Student: The target is an MPN domain-containing protein from Methanomassiliicoccales.

Target sequence: MLKRVKGIDRSLMEMVNQAARDSLPNEFMAMLRAEEGVVSELLLVPGTLQGNDSVLVMLHMLPIDYTVVGTIHSHPGYSNRPSRQDLELFRRYGMIHIITCLPYDEHSWQAYDHQGLSIELPVVDL

Starting minibinder: QSEFVARLLKIVRRFAERLSKRYGEPVILILPDFDSDDSDDDSDTVVVLSLRLERIDDNTLIIIVTVSRIKLNAQ

The two are predicted to dock like this:
């Protein structure tokens, strides 16, 4: 059952940006869960701090988790636009996807739908 | 892998300290008592962390970290 997502918790987004900085030069990637329409939970697997390829292998091998609403990951450069490989991920792992990039601040990230189209995702305080 | 868990818990602790200092909010950490010796019992399982945020009474942030072992899909 898909949950209707209406926002992301401010503190969660800040924590992701810090984790992304700490992961450089590797990408940070996690899966998202929401509670009452607000994204407030990260699922982290081995490879989260090592880059997309490691996480993608692990995600493929995990059982399907229907409570996952999407994904979040970082780019080590200054672009938060999805690559072709990112678009394949978006089609498979939920409806809401977020990419952050340098300098990893409140203006550095963008949300996308499962087709890679930009969407607005409000930042909220739980 | 136990290094994975230890590294993420360190990041979470740093984040909680910064958040409490920056916004003046009390932050409660609920962290797992993860023993690395148990992580290699079964080669077809993987350790997954859940990091969840909750607020209580509009003034207190809770960061809850749990650790699960999940069987990998064969095939």
């Amino acid at each position: 059952m898909l949950k209707r997502v209406k926002g992301i918790d401010r503190s969660l987004m800040e924590m992701v940006n810090q984790a992304a900085r700490d992961s450089l030069p590797n990408e940070f990637m996690a899966m998202l869960r929401a509670e009452e329409g607000v994204v407030s939970e990260l699922l982290l697997v081995p490879g989260t701090l090592q880059g997309n390829d490691s996480v993608l292998v692990m995600l493929h091998m995990l059982p399907i988790d229907y409570t996952v609403v999407g994904t979040i990951h970082s780019h080590p450069g200054y672009s938060n636009r999805p690559s072709r490989q990112d678009l394949e991920l978006f089609r498979r792992y939920g409806m809401i996807h977020i990419i952050t990039c340098l300098p990893y601040d409140e203006h550095s990230w963008q949300a996308y739908d499962h087709q890679g189209l930009s969407i607005e995702l409000p930042v909220v305080d739980l | 892998q136990s290094e994975f868990v230890a590294r993420l818990l360190k990041i979470v602790r740093r984040f909680a300290e910064r958040l409490s200092k920056r916004y003046g909010e009390p932050v409660i950490l609920i962290l797992p008592d993860f023993d690395s010796d148990d992580s290699d019992d079964d080669s077809d399982t993987v350790v997954v962390l859940s990091l969840r945020l909750e607020r209580i009474d509009d003034n207190t942030l809770i960061i809850i970290v749990t650790v699960s072992r999940i069987k990998l899909n064969a095939q």

Tutor: All the structures and binding effects we discuss are model predictions, not experimental findings.

Student: For the first trial, give a verdict on the binder mutations Arg14Gln + Glu54Met + Leu61Ser + Ile70Val: tighter, looser, or the same binding?

Tutor: Looser, by prediction, so the starting design remains the parent sequence, the one each trial builds on. Binder Arg14 gives up its salt bridge to target Asp22, a plausible cost, while Val70 still rests against target Leu62 and Pro63. With simultaneous mutations, none can be blamed alone.

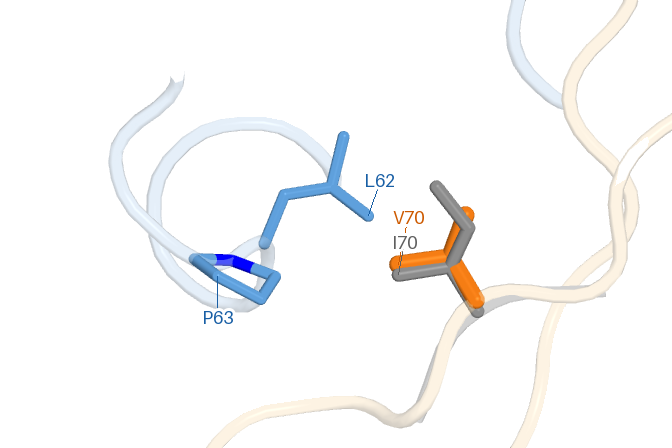
Ile70Val beside target Leu62 and Pro63, with the old side chain gray, the new one orange and target residues blue. These views use one predicted model apiece and draw its polar contacts as dashes; the text follows the consensus of the predictions, so the two can differ.

Student: Suppose someone swaps in Leu8Ile + Leu49Arg + Leu51Asn + Leu53Phe. Is that an upgrade for binding?

Tutor: No, a predicted downgrade. In the parent sequence, Leu49, Leu51 and Leu53 of the binder's second strand make backbone hydrogen bonds with target Leu44, Leu42 and Ser40. That pairing disappears as the binder shifts and Arg49 meets target Glu35 and Glu41. New salt bridges seem a poor trade for a paired, hydrophobic strand.

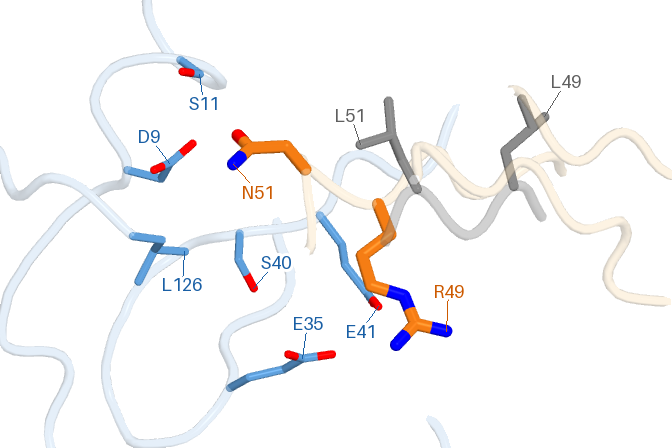
Leu51Asn and Leu49Arg, with the binders overlaid, near target Asp9, Ser11, Glu35 and Glu41.

Student: Could Phe4Tyr + Arg14Lys + Arg22Ile + Leu51Lys boost affinity for the target?

Tutor: No, it is expected to reduce binding sharply. Binder Lys14 keeps the salt bridge to target Asp22, but Lys51 abandons target Met15 and Leu42 for Asp9 and Ser11, and the binder moves. A charge probably cannot settle in the greasy spot that leucine fills.

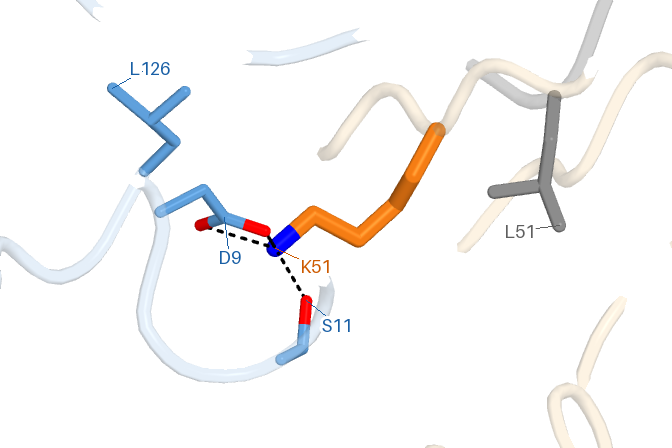
Leu51Lys, with the binders overlaid, near target Asp9, Ser11 and Leu126.

Student: Describe how Phe15Glu + Glu54Pro + Arg55Met + Ile70Val binds compared with the parent sequence.

Tutor: It is predicted to bind far more weakly. Phe15, on the binder's helix, lies against target Ser11, Glu14 and Met15. Glutamate still reaches Met15 but brings a negative charge close to Glu14, which likely repels it. Binder position 55 also loses target Leu126.

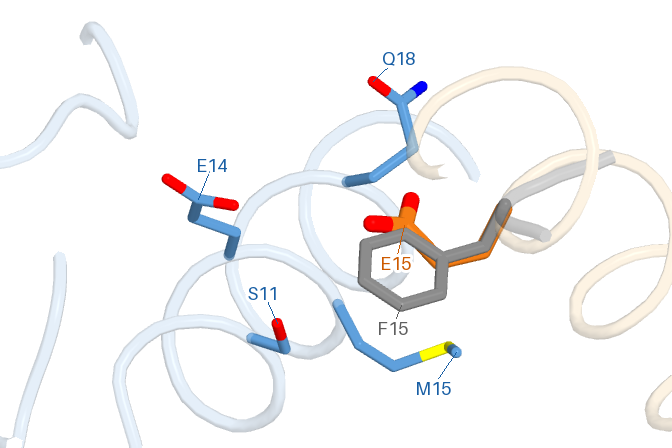
Phe15Glu among target Ser11, Glu14, Met15 and Gln18.

Student: What is the verdict on Phe4Met + Ile11Phe + Val47Ala + Ser50Leu: tighter, looser, or the same?

Tutor: Much looser, in the model. Binder Phe4 covers target Leu44, Val45 and Pro46, whereas methionine keeps only Pro46. Leu50 cannot make serine's hydrogen bond to target Glu41. Fresh contacts, including Phe11 with target Ala19 and Leu50 with target Arg33 and Leu43, apparently fail to compensate.

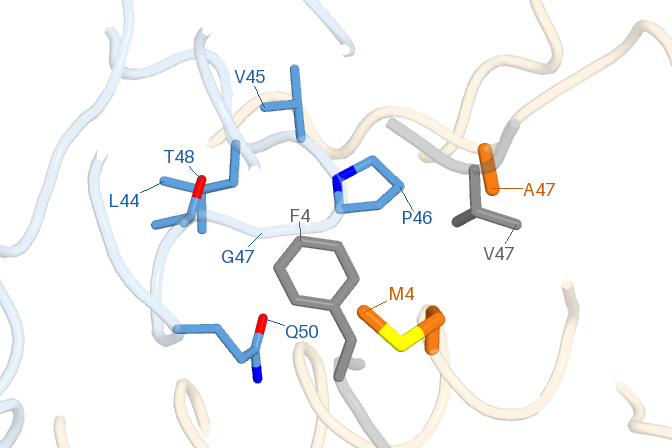
Phe4Met and Val47Ala near target Leu44, Val45 and Pro46.

Student: Would swapping in Ile11Val + Tyr23Trp + Leu49Ile + Arg55Lys be an upgrade?

Tutor: No, a computed downgrade. Binder positions 11, 49 and 55 keep their partners, including the backbone bond from 49 to target Leu44. The clearest loss is the hydrogen bond from binder Tyr23 to target Glu14, which may contribute, though the contacts explain little else.

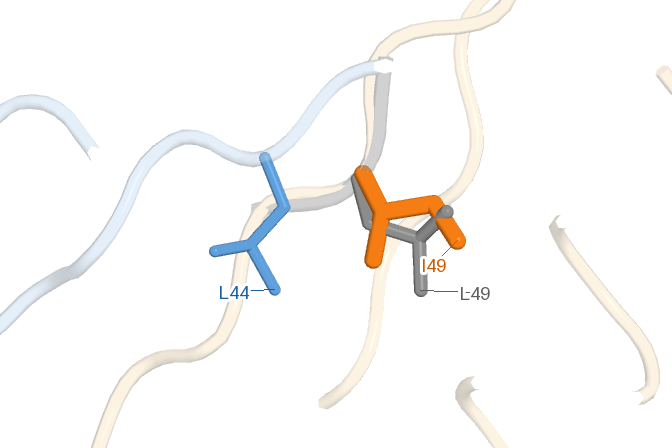
Leu49Ile beside target Leu44.

Student: Could Phe4Asn + Arg7Ile + Phe15Tyr + Asn73Tyr strengthen binding?

Tutor: No, predicted binding falls. Binder Tyr15 adds a hydrogen bond to target Glu14, but small, polar Asn4 only grazes the patch that phenylalanine covers. In the binder's tail, Tyr73 keeps the backbone bond to target Met61 and loses the bond to Leu62. These losses may outweigh the gain.

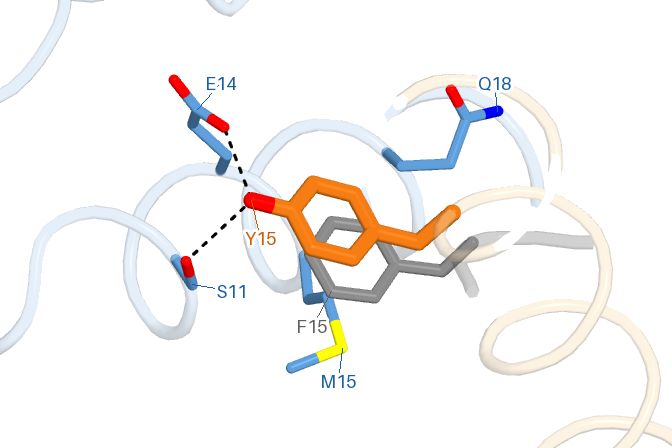
Phe15Tyr among target Ser11, Glu14, Met15 and Gln18.

Student: How does Ile11Phe + Leu53Pro + Ile70Leu + Asn73Pro compare with the parent sequence?

Tutor: It is predicted to bind more tightly, and all four mutations enter the new parent sequence. Where binder Ile11 meets only target Leu49, Phe11 also reaches Ala19, Asp22 and Phe28. Pro53, lacking an amide hydrogen, loses the backbone bond to target Ser40 but adds contact with Met15. Binder Leu70 and Pro73 engage less than their predecessors, and the Arg14 salt bridge goes.

Broader helix packing may pay for those losses. Still, Ile11Phe also appears in the much weaker variant containing Phe4Met, so its company seems to matter.

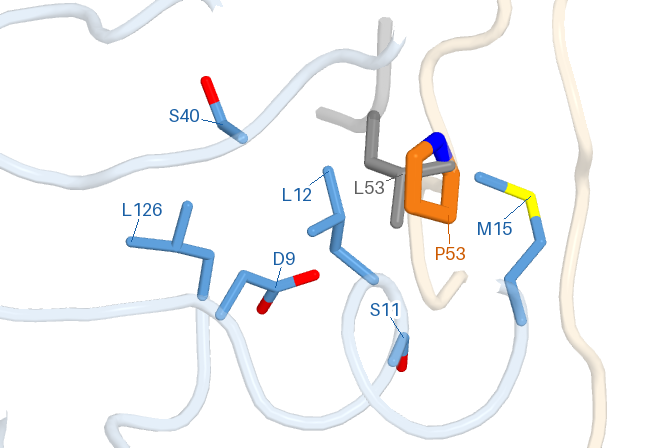
Leu53Pro near target Ser11, Leu12, Met15 and Ser40.

Student: Tighter, looser, or the same for Phe15His + Pro53Met + Leu61Thr + Leu72Ala?

Tutor: Far looser, by prediction. Binder Phe15 now spans target Met15, Gln18, Ala19 and Asp22, and the more polar histidine retains only Met15. Binder Phe11 also loses target Phe28. Met53 restores the backbone bond to target Ser40, but that seems insufficient when the helix loses so much contact.

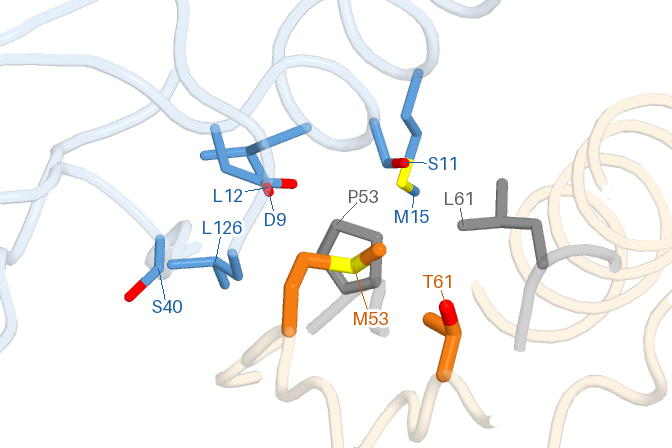
Pro53Met and Leu61Thr near target Ser11, Leu12, Met15 and Ser40.

Student: Suppose the mutations are Phe4Trp + Phe15Val + Arg18Asn + Lys71Pro. Is that an upgrade?

Tutor: Yes, a predicted upgrade, and this becomes the parent sequence. Binder Trp4 sets a larger ring on target Val45 and Pro46. Val15 keeps target Gln18, Ala19 and Asp22, Asn18 replaces a salt bridge to Asp22 with a hydrogen bond, and Pro71 only skims target Pro63. The fit may be snugger, but the contacts give no clear reason for the gain.

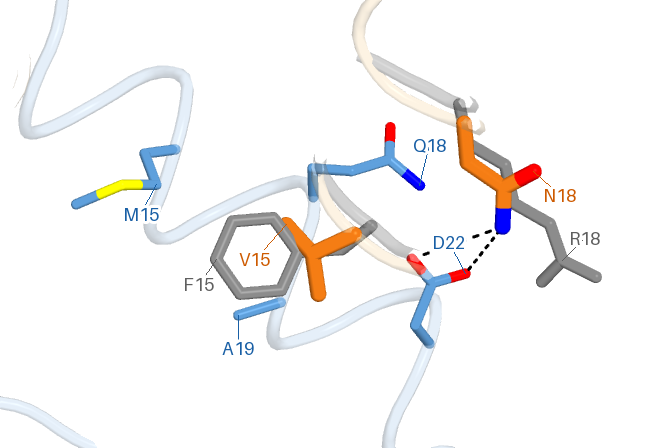
Phe15Val and Arg18Asn facing target Met15, Gln18, Ala19 and Asp22.

Student: Could Phe11Leu + Ser50His + Pro53Val + Arg55Lys raise affinity?

Tutor: No, binding is expected to stay level, so the parent sequence stands. Binder Leu11 holds target Asp22 and Phe28 but lets go of Ala19 and Leu49. His50 preserves the hydrogen bond to target Glu41 and adds Leu43, while Val53 covers the same residues as proline. Small gains and losses may cancel.

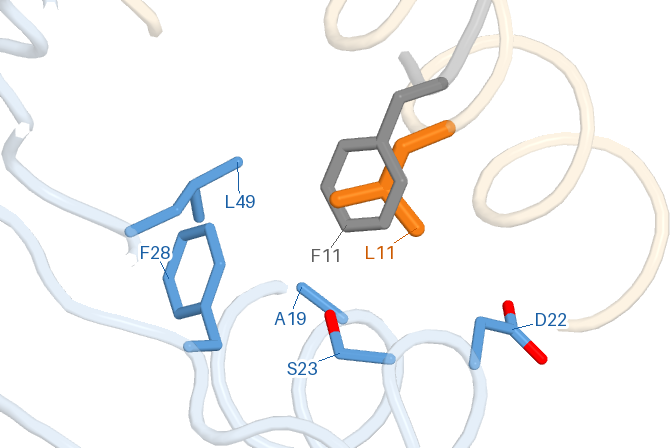
Phe11Leu among target Ala19, Asp22, Phe28 and Leu49.

Student: Describe the binding of Leu8Phe + Phe11Met + Leu49Ile + Leu70Phe relative to the parent sequence.

Tutor: In the model it binds about equally well, and is not carried forward. Binder Met11 keeps only target Leu49, but Phe8 picks up target Val45 and Ile49 leans on target Leu44. All the replacements are hydrophobic, which perhaps lets the packing redistribute.

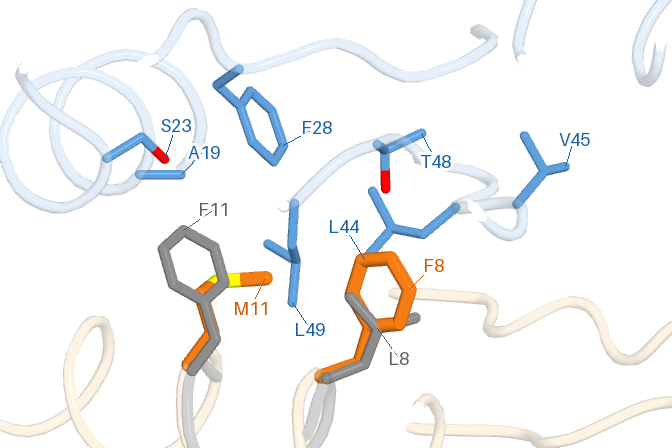
Phe11Met and Leu8Phe near target Ala19, Phe28, Leu44, Val45 and Leu49.

Student: Your verdict on Trp4Tyr + Val15Leu + Arg22Leu + Leu72Trp?

Tutor: About the same predicted binding. Binder Tyr4 keeps a ring on target Val45 and Pro46, and Leu15 stays against the target helix. Leu22 gives up arginine's hydrogen bond to target Gln18 but also removes a positive charge near target Arg21, possibly an even exchange.

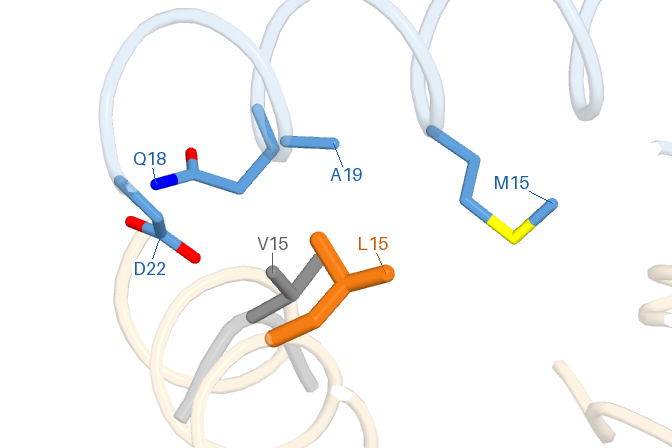
Val15Leu facing target Met15, Gln18, Ala19 and Asp22.

Student: If someone swaps in Phe11Met + Arg14Gly + Arg52Glu + Pro53Gln, is that an upgrade?

Tutor: No, a large predicted downgrade, with the binder displaced. Its Glu52 loses arginine's salt bridges to target Glu35 and Glu41, Met11 holds only target Ala19, and Gln53 leaves target Leu12 and Met15. Glycine may also destabilize the binder's helix. Weakening several anchors together is the likely problem.

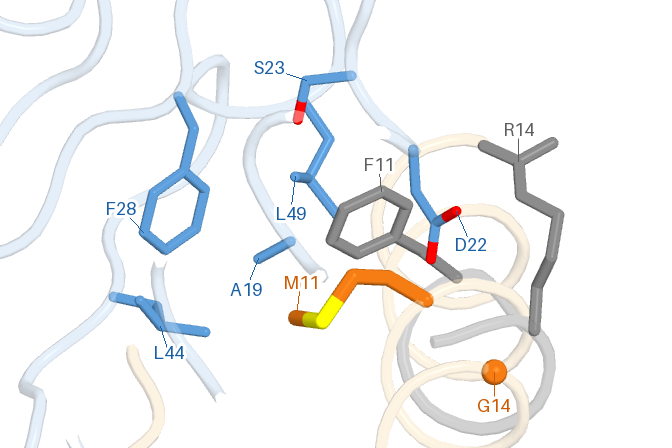
Phe11Met and Arg14Gly, with the binders overlaid, near target Ala19, Asp22, Phe28 and Leu49.

Student: Might Asn18Lys + Tyr23His + Leu49Phe + Pro73Ser boost binding?

Tutor: No, computed binding holds roughly steady. Binder Lys18 forms a salt bridge with target Asp22, Ser73 hydrogen-bonds to the backbone of target Met61, and Phe49 maintains the strand pairing. The added polar bonds may only repay the cost of displacing water.

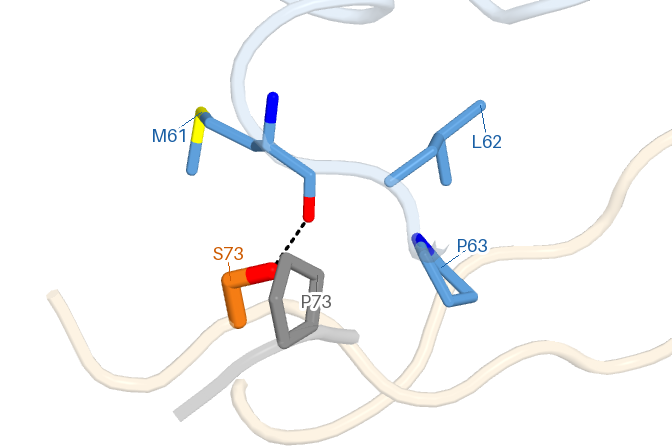
Pro73Ser beside target Met61, Leu62 and Pro63.

Student: How does Arg22Asp + Arg52Glu + Ile63Asn + Leu70Ile bind next to the parent sequence?

Tutor: Much as the parent sequence does, by prediction, although it sits differently. Binder Glu52 loses the bridges to target Glu35 and Glu41, and Asn63, in the third strand, loses target Met15. Binder Asp22, however, turns a like-charge encounter with target Arg21 into a salt bridge, which may compensate. So Arg52Glu need not always bring a large loss.

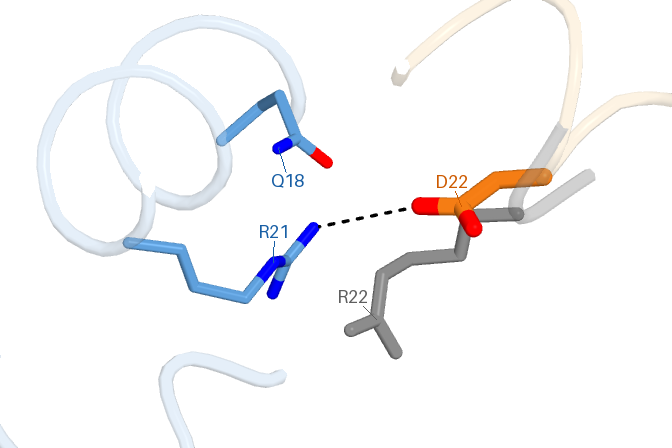
Arg22Asp near target Gln18 and Arg21.

Student: Is Arg7Ala + Phe11Trp + Ile63Trp + Leu70Phe tighter, looser, or the same?

Tutor: Roughly the same, in the model. Binder Trp11 occupies phenylalanine's site among target Ala19, Asp22, Phe28 and Leu49, and Trp63 still meets target Met15. Binder Arg7 hardly reaches the target, so shortening it probably costs little.

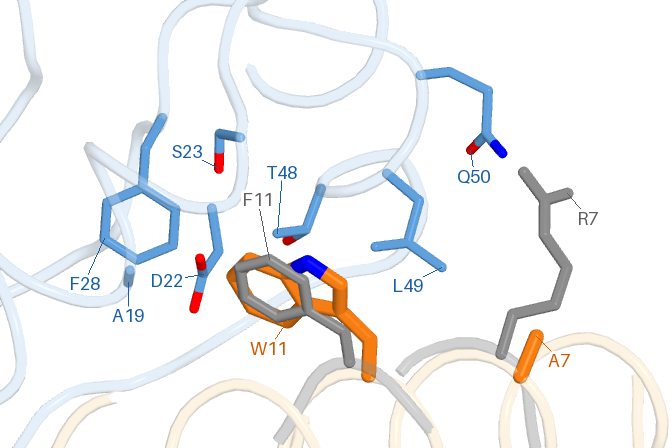
Phe11Trp and Arg7Ala near target Ala19, Asp22, Phe28, Leu49 and Gln50.

Student: Would Val12Ile + Asn18Tyr + Tyr23Ile + Ser50Ala be an upgrade?

Tutor: No, the prediction is more of a wash. Binder positions 18 and 50 lose their hydrogen bonds to target Asp22 and Glu41, and Ile23 draws away from target Glu14, while Ile12 settles onto target Leu44. Either those polar contacts matter little here, or the new packing offsets them.

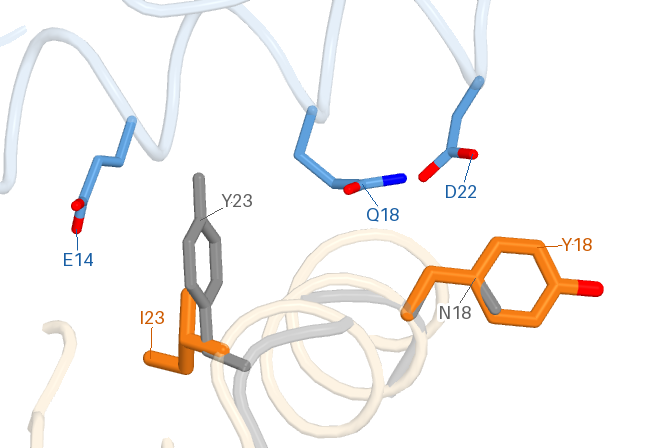
Asn18Tyr and Tyr23Ile near target Glu14, Gln18 and Asp22.

Student: Could Val12Gln + Val15Leu + Leu19Ile + Leu51Glu improve affinity?

Tutor: No, predicted binding drops steeply, and the model cannot place this binder reliably, so its contacts are unknown. In the parent sequence, Leu51 nestles against target Met15 and Leu44 while pairing with the backbone of Leu42. Burying a glutamate there is probably costly, consistent with the trials containing asparagine or lysine at that position.

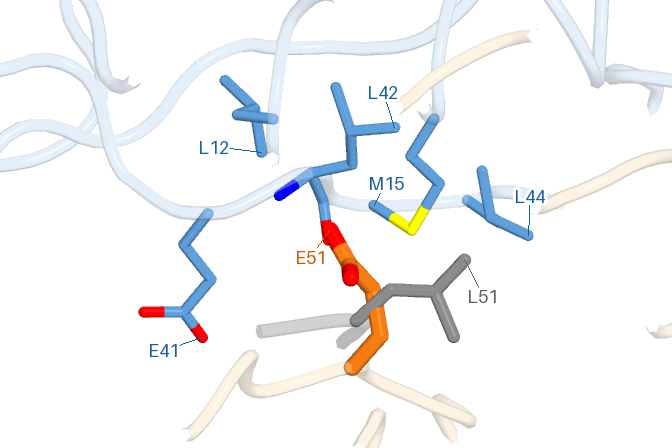
Leu51Glu, laid onto the parent sequence's pose, near target Leu12, Met15, Leu42 and Leu44.

Student: Which design comes out best overall?

Tutor: The one carrying Ile11Phe + Leu53Pro + Ile70Leu + Asn73Pro and then Phe4Trp + Phe15Val + Arg18Asn + Lys71Pro. It is predicted to bind better than the start, and its interface is modelled with confidence.

Final sequence: QSEWVARLLKFVRRVAENLSKRYGEPVILILPDFDSDDSDDDSDTVVVLSLRPERIDDNTLIIIVTVSRLPLPAQ

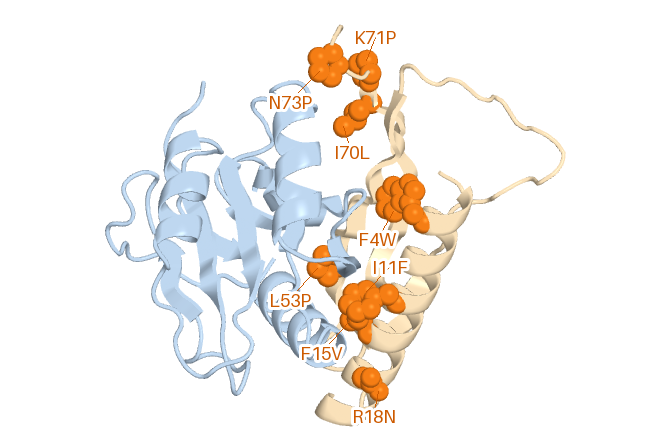
The final complex, with the target pale blue, the binder pale orange and side chains that differ from the start as orange spheres.

Student: What does this target want from a binder?

Tutor: The predictions favor a paired strand beside a helix with a hydrophobic face, though no mutation is tested alone. On the strand, binder positions 49 and 51 bond to the backbone of target Leu44 and Leu42, with leucine preferred at 51. Proline or valine at 53 suits target Leu12 and Met15.

On the helix, they favor an aromatic ring at 4 against target Val45 and Pro46, a hydrophobic residue at 8 against target Leu44, and another at 11, where phenylalanine or tryptophan spans target Ala19, Phe28 and Leu49. Position 15 does well with valine, leucine or phenylalanine. Binder positions 18, 22 and 50 and the tail are more forgiving, and extra polar bonds there bring no clear predicted gain.

The changes to avoid, by these predictions, are polar or charged residues at binder position 51, glutamate or histidine at 15, and loss of the ring at 4.